An antibody against a DUF4332 domain

How does an antibody grip a mostly helical surface where aromatic and aliphatic side chains lie among charges of both signs? It has to cover the greasy patches without stranding the polar groups beside them. That is the problem posed by our target, a DUF4332 domain-containing protein from an unclassified member of the Chloroflexota.

The target sequence is: MEIVLELVKLSDLARLPGVMGIRARLYYAAGIDSVEKMAGSEPQALLRLTADFVGWTGFEGIPPLPKEVSSTIANARKLPKVVEW

The starting antibody Fv is: VH: QVQLQQSGGGSVKPGGSLKLSCSASGFTDDNYLSSWVRQTPEKRLEWVASMSESGIIYYPDTVKGRFTISRDTVKNIVYLQMSSLRSEDTAMYYCVRMKTGKDYWGQGTTVTVSS VL: DVLLTQTPLSLPVSLGEQASISCRSSQSLLLSDGNNYLEWYLQKPGQSPKLLIYKASNRLSGVPDRFSGSGSGTDFTLKISRVEAEDLGIYYCFQLLLGLPTFGGGTKLEIK

Co-folded model of the target and the binder:
């Protein structure tokens, strides 16, 4: 049940340009688990949240960059909601 | 030598308040999640508050609105203000600085809530 | 929210025997960097919990090699190849997710 919900949420995030498997899992783990949540994010707050997440987890990938975050939020605000959960 | 030193526990009646303190010394790195974790008499470990390096605060629903984490960055002290205490809040309270592969625990402070 | 379920609740063993403890997560702990963000703690009587293993399988410095962690995604195991008296106590699995640290219910390792 929760695995199916996880896949649905990751697929929703992956609709965003540049947010594919690897990035979708990063945002999901950091608490941004839908396009709606991404669209409601403030760029500086999301940057702080992901930087803190990388800091305490020791995530070995590159954290989202300022321009990436702004673009992703803007793109999230343009997308219609296509999946309910 | 890295150390977390706690103070402020005790006994109170239901509805009462307590403030716990956690003094940090010897840390040379950063990016810890500063947390309060309690251990119930049944030995369950329960997270009750966290603060990230940049100051983002998290609570579980069980304590939201009743517990407040705060810090004094000059003195290197983290606080837990507990109010509207209930008998189920009785536990050993630990302050913890945690990140993956590296954590430090305070010595624990007992909080007892009983009539 | 992540729920961690440990089994068994109590594990009686004889000294020198192998012990095996399971932890199941309600959500995958595998992140995009290929790491599983699951940790194991031991709490000995009268002490605070001590970290043993991080990222599912990495032993902390000073932790004996008789401890090993394995698993991926949602299913994880801690094994102790030859239990010694100093290994007795309560074992917890643990995960960090965006400000919501979660512990398993604990497994008490005790002498038969």

HC and LC mark the antibody's heavy and light chains, each numbered sequentially, and residues without a chain label belong to the target. All structures and effects on binding are a prediction model's presumably reasonable guesses, not measurements. Each mutant is built on the best design so far, which we call the reference, and compared with it.

We begin in the first LC loop with LC Leu30Ile, where the leucine only grazes Arg25. The modelled interface is essentially unchanged, and we keep the reference. Isoleucine stays just as distant, although neighbouring LC Leu31 now reaches Arg25.

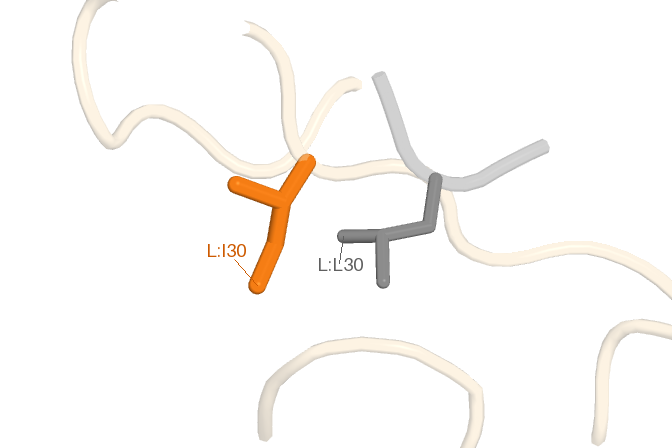
LC Leu30Ile, with no target residue near enough to draw; close-ups show the old side chain in gray, the new one in orange and target residues in blue. In every panel, a dashed line is a polar contact in that particular model; the text goes by what most predictions agree on, which may be fewer bonds.

Next door, LC Leu31Ile changes a leucine that rests on Phe53 and Phe59. This mutant is predicted to bind more weakly. The model cannot place it reliably, so we have no new contacts to inspect. Branching closer to the backbone may spoil the fit against those rings.

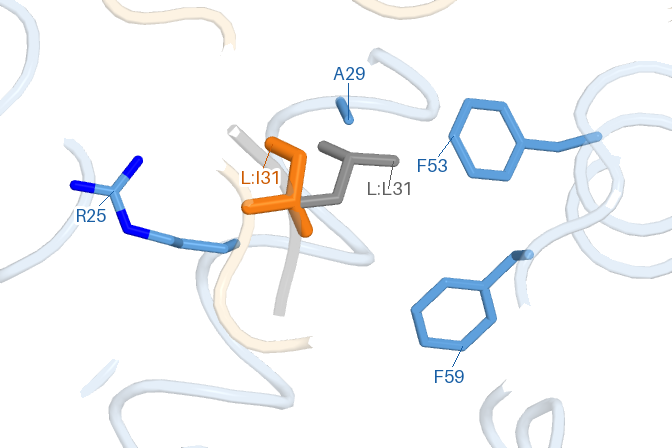
LC Leu31Ile laid onto the reference pose, with Arg25, Ala29, Phe53 and Phe59.

In the second HC loop, HC Ile56Glu replaces an isoleucine lying against Leu49. The modelled interface deteriorates sharply, and no dependable binding arrangement emerges. A carboxylate is probably a poor partner for leucine, especially with Asp52 nearby.

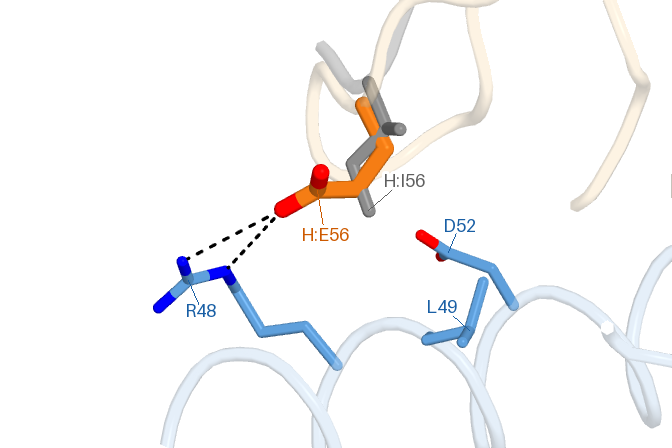
HC Ile56Glu with Arg48, Leu49 and Asp52.

Now take HC Ser52Asn/LC Leu96Asn. The serine hydrogen-bonds to Asp52, and both original residues touch Trp56. The pair is predicted to bind much more weakly, with its position on the target uncertain. Crowding at the serine site or lost nonpolar contact at the leucine site could each be responsible.

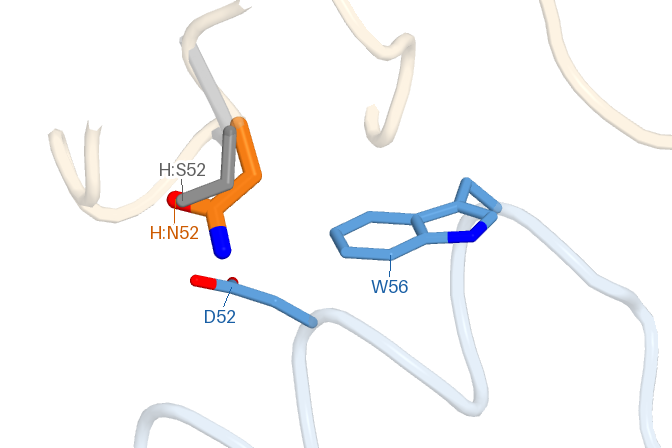
HC Ser52Asn from the double mutant, laid onto the reference pose, with Asp52 and Trp56.

LC Ser32Phe puts a ring where a small serine meets Ile22. The modelled interface deteriorates. With no trustworthy pose we can only infer why, but there may be too little room for phenylalanine, however well it suits isoleucine chemically.

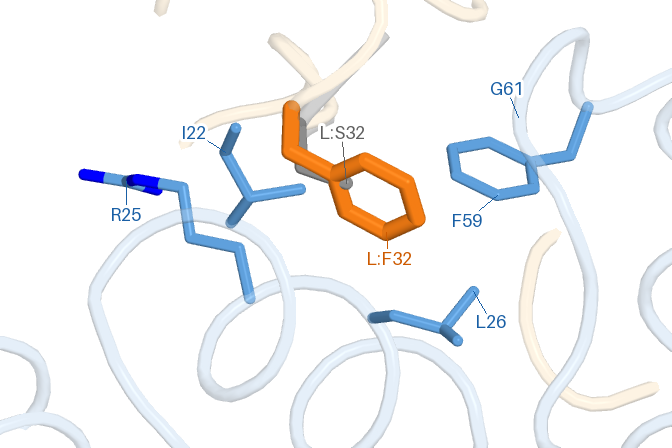
LC Ser32Phe laid onto the reference pose, with Ile22, Arg25, Leu26, Phe59 and Gly61.

HC Lys99Arg, in the third HC loop, exchanges a lysine that leans on Trp56. Predicted binding holds steady, and the reference stays. Arginine leans on the same tryptophan, so either long, positive side chain seems to serve.

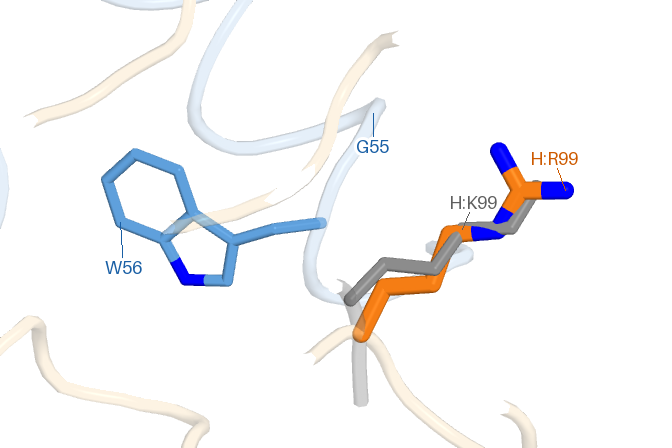
HC Lys99Arg with Gly55 and Trp56.

Consider HC Ile56Phe/LC Ser28Tyr. The isoleucine contacts Leu49, while the serine only brushes Glu6 and Arg25. This mutant is predicted to bind more tightly and becomes the reference. The phenylalanine spreads across Ala45, Arg48 and Leu49. The tyrosine lies against Arg25, with a backbone hydrogen bond to Glu6, and LC Leu96 picks up Thr57. Both rings plausibly cover more target surface, but we cannot divide the credit.

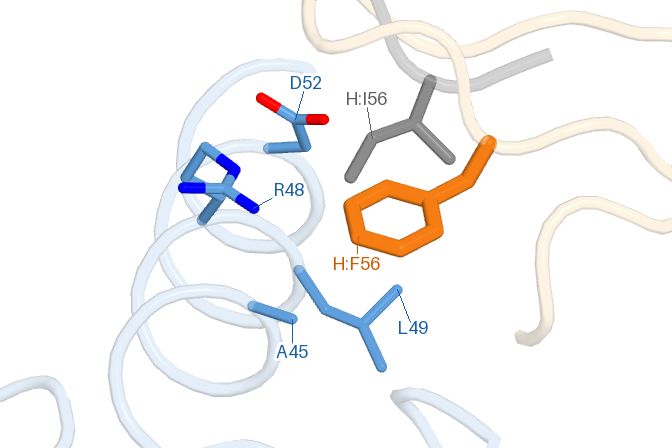
HC Ile56Phe with Ala45, Arg48, Leu49 and Asp52.

With LC Leu30Tyr we return to the leucine at the fringe of Arg25. The modelled interface improves, and we carry the substitution forward. The tyrosine itself hardly meets Arg25, but its surroundings change. LC Tyr28 gives up Arg25 and its bond to Glu6 in favor of Ile3, and LC Leu31 gains Arg25. A backbone hydrogen bond with Ala29 passes from LC Leu98 to LC Gly99. The benefit may be indirect, with the ring reseating the light-chain loops.

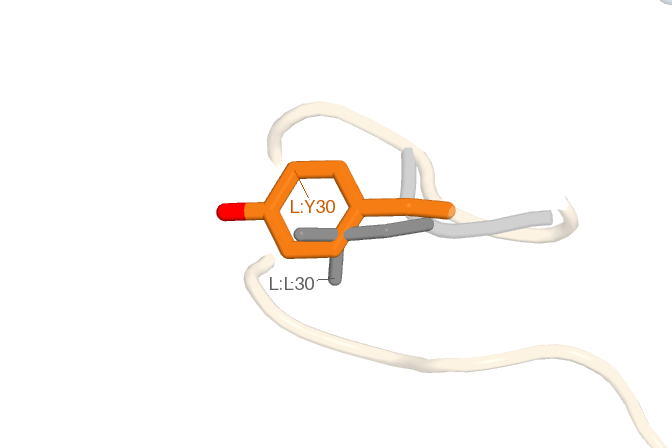
LC Leu30Tyr, with no target residue near enough to draw.

HC Ser52Phe alters only the serine that touches Trp56 and bonds to Asp52. The modelled interface deteriorates badly, leaving no convincing placement. Phenylalanine cannot make that hydrogen bond, and its bulk probably crowds the site. Crowding would also fit the earlier asparagine mutant.

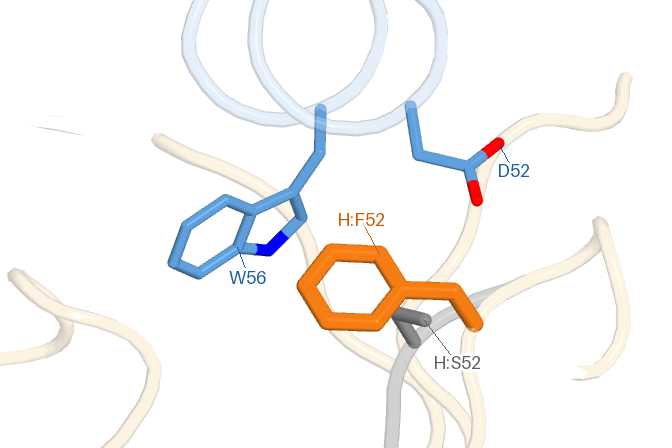
HC Ser52Phe with Asp52 and Trp56.

LC Asp33Asn/LC Leu96Phe changes two light-chain loops. The aspartate touches Phe59 and Glu60 and hydrogen-bonds to the Glu60 backbone, despite their like charges. The leucine sits on Trp56 and bonds to it through its backbone. The mutant is predicted to bind far more weakly, and its pose is unresolved. Any relief from removing the charge may be outweighed by a ring forced against Trp56, though neither substitution is tested alone.

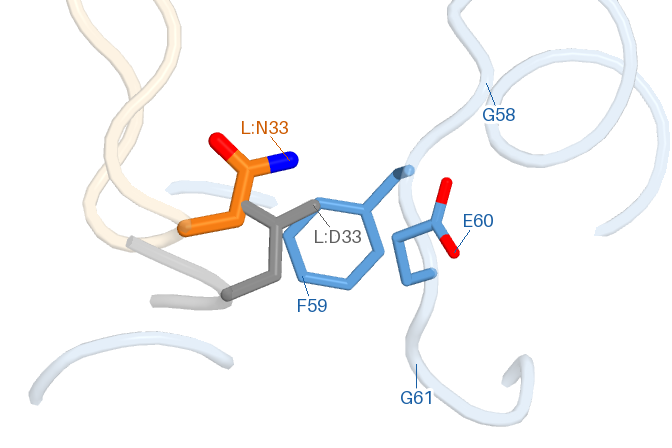
LC Asp33Asn with Gly58, Phe59, Glu60 and Gly61.

On the heavy chain, HC Leu33Phe enlarges another leucine that contacts Trp56. Here the modelled interface deteriorates severely. The ring still touches Trp56, but the backbone bond between LC Gly99 and Ala29 disappears. Extra bulk may displace the target enough to disturb the other chain.

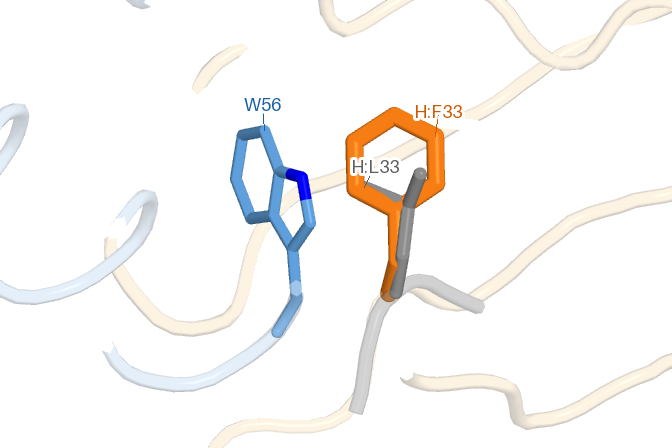
HC Leu33Phe with Trp56.

LC Tyr37Phe removes the hydroxyl from a ring set against Thr57. Predicted binding is about the same, so the reference keeps its tyrosine. Phenylalanine retains Thr57 and also reaches Phe59, suggesting that the hydroxyl is dispensable.

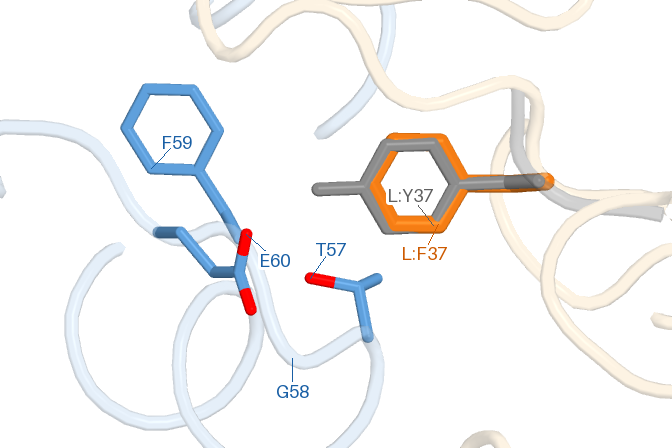
LC Tyr37Phe with Thr57, Gly58, Phe59 and Glu60.

HC Leu33Ile/LC Leu96Trp replaces both of those leucines around Trp56. The result is predicted to bind much more weakly, and the model settles on no reliable complex. We cannot separate the substitutions, but a closely fitted pocket might reject either altered branching or a large indole.

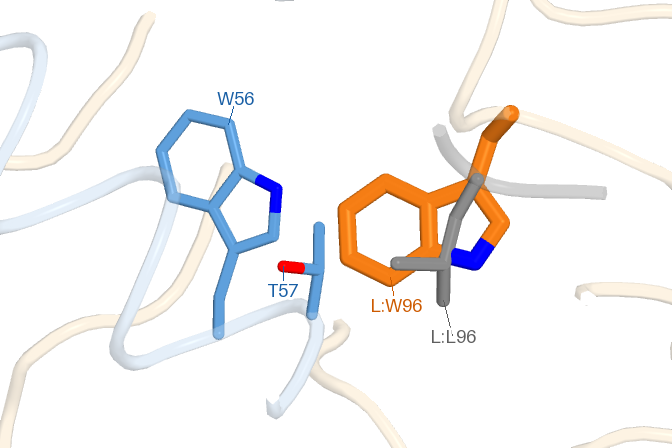
LC Leu96Trp with Trp56 and Thr57.

What about LC Tyr30Phe, at the tyrosine that skims Arg25? The modelled interface is comparable, and we retain tyrosine. Phenylalanine makes fuller contact with Arg25 without a clear gain. Since isoleucine offered nothing over leucine, the useful feature here appears to be the aromatic ring.

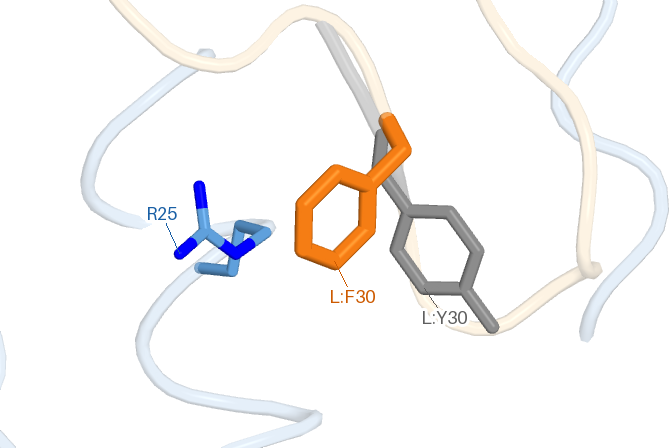
LC Tyr30Phe with Arg25.

In HC Gly55Arg/LC Leu97Tyr, the glycine is at the edge of Asp52, and the leucine nestles against Ala29 and Phe53. The modelled interface deteriorates greatly. Arginine remains marginal to Asp52 and forms no salt bridge, while tyrosine keeps Ala29 but loses Phe53. LC Leu31 also leaves Arg25, and LC Gly99 loses its bond to Ala29. The tyrosine may fit poorly, or the HC loop may need glycine's flexibility.

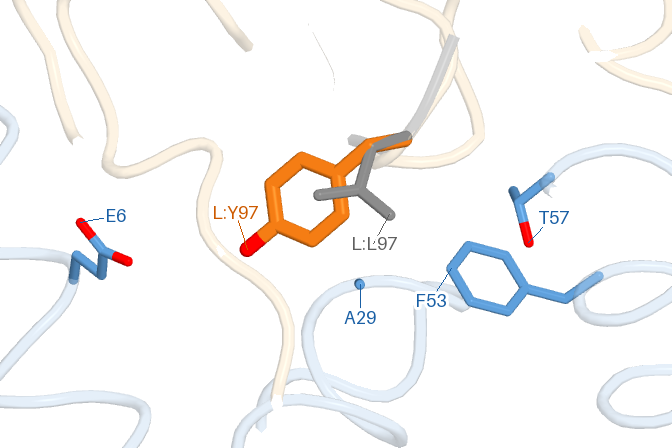
LC Leu97Tyr with Glu6, Ala29, Phe53 and Thr57.

LC Asp33Glu lengthens the acid that touches Phe59 and bonds to the backbone of Glu60. This mutant is predicted to bind more tightly, and it takes over as the reference. The glutamate has no persistent target contact. Hydrogen bonds from LC Asn35 to Glu60 and from LC Lys55 to the Gly58 backbone also vanish. In exchange, LC Ser26 meets Glu2, LC Gln27 meets Glu6, and LC Tyr28 regains its backbone bond to Glu6. Perhaps moving the charge away from Glu60 eases repulsion and lets the loop settle toward the target's first helix.

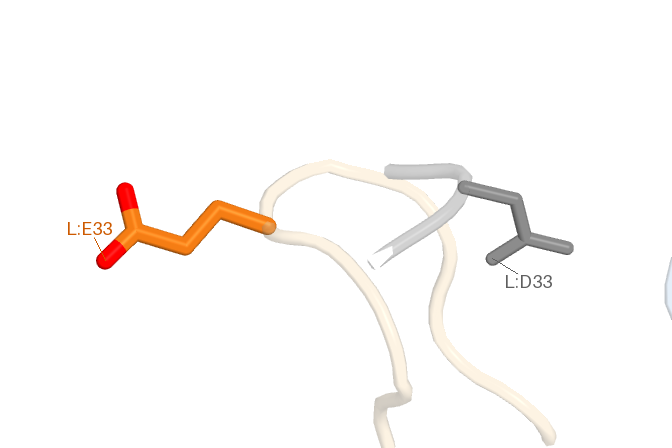
LC Asp33Glu, with the old binder laid onto the new pose and no target residue near enough to draw.

HC Gly55Asp/HC Phe56Pro changes the glycine bordering Asp52 and the ring covering Arg48 and Leu49. The modelled interface deteriorates heavily. Aspartate finds no lasting partner, and proline keeps only Leu49. LC Lys55 recovers its bond to Gly58, but LC Leu97 loses Thr57 and LC Gly99 loses its bond to Ala29. Reduced coverage, a constrained loop and another acid near Asp52 could all contribute.

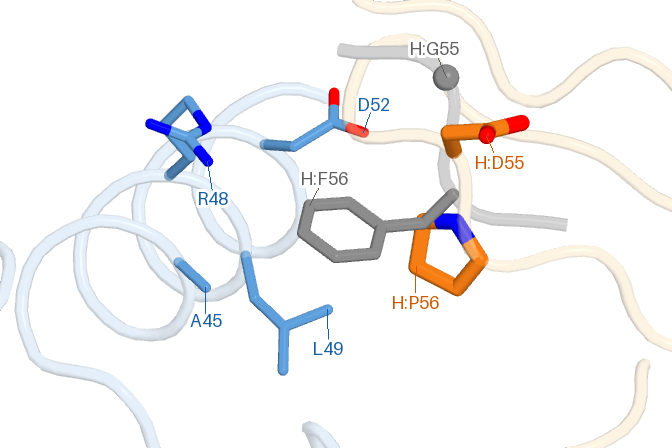
HC Gly55Asp/HC Phe56Pro with Ala45, Arg48, Leu49 and Asp52.

The best design overall therefore carries HC Ile56Phe with LC Ser28Tyr/Leu30Tyr/Asp33Glu. It is predicted to bind far more tightly than the starting antibody, and the model is confident of its interface.

Its sequence is: VH: QVQLQQSGGGSVKPGGSLKLSCSASGFTDDNYLSSWVRQTPEKRLEWVASMSESGFIYYPDTVKGRFTISRDTVKNIVYLQMSSLRSEDTAMYYCVRMKTGKDYWGQGTTVTVSS VL: DVLLTQTPLSLPVSLGEQASISCRSSQYLYLSEGNNYLEWYLQKPGQSPKLLIYKASNRLSGVPDRFSGSGSGTDFTLKISRVEAEDLGIYYCFQLLLGLPTFGGGTKLEIK

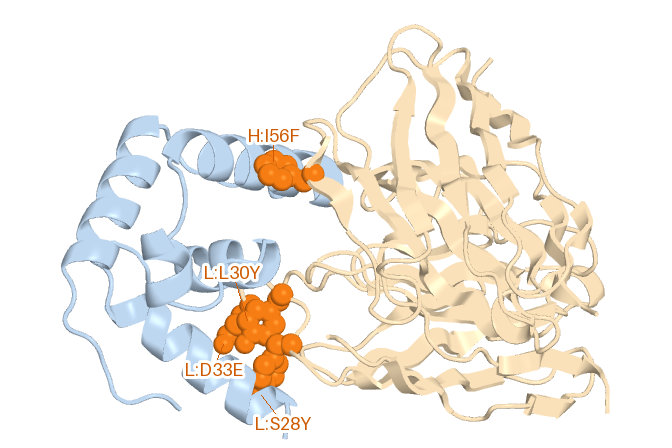
The final complex, with the target in pale blue, the antibody in pale orange and side chains that differ from the start as orange spheres.

So what does this target want? The predictions favor a close fit around Trp56, with leucines at HC 33 and LC 96, the ring of HC Tyr58, and a backbone hydrogen bond from HC Thr100. They favor small hydroxyl side chains toward Asp52, supplied by HC Ser52 and HC Ser54. Leucines at LC 31 and LC 97 cover the patch formed by Ala29, Phe53 and Phe59, and LC Lys55 pairs with Glu60.

Toward the edges, the predictions favor aromatic rings: at LC 30 near Arg25 and, as a jointly tested pair, at HC 56 over Arg48 and Leu49 and LC 28 beside Ile3 and Glu6. Glutamate is preferred to aspartate at LC 33. HC 99 accepts lysine or arginine, and LC 37 tyrosine or phenylalanine.

The predictions argue against bulky rings at HC 33, HC 52 and LC 32, isoleucine at LC 31, and an acid at HC 56. Replacing HC Gly55, LC Leu96 or LC Leu97 also looks risky, though that evidence comes only from double mutants.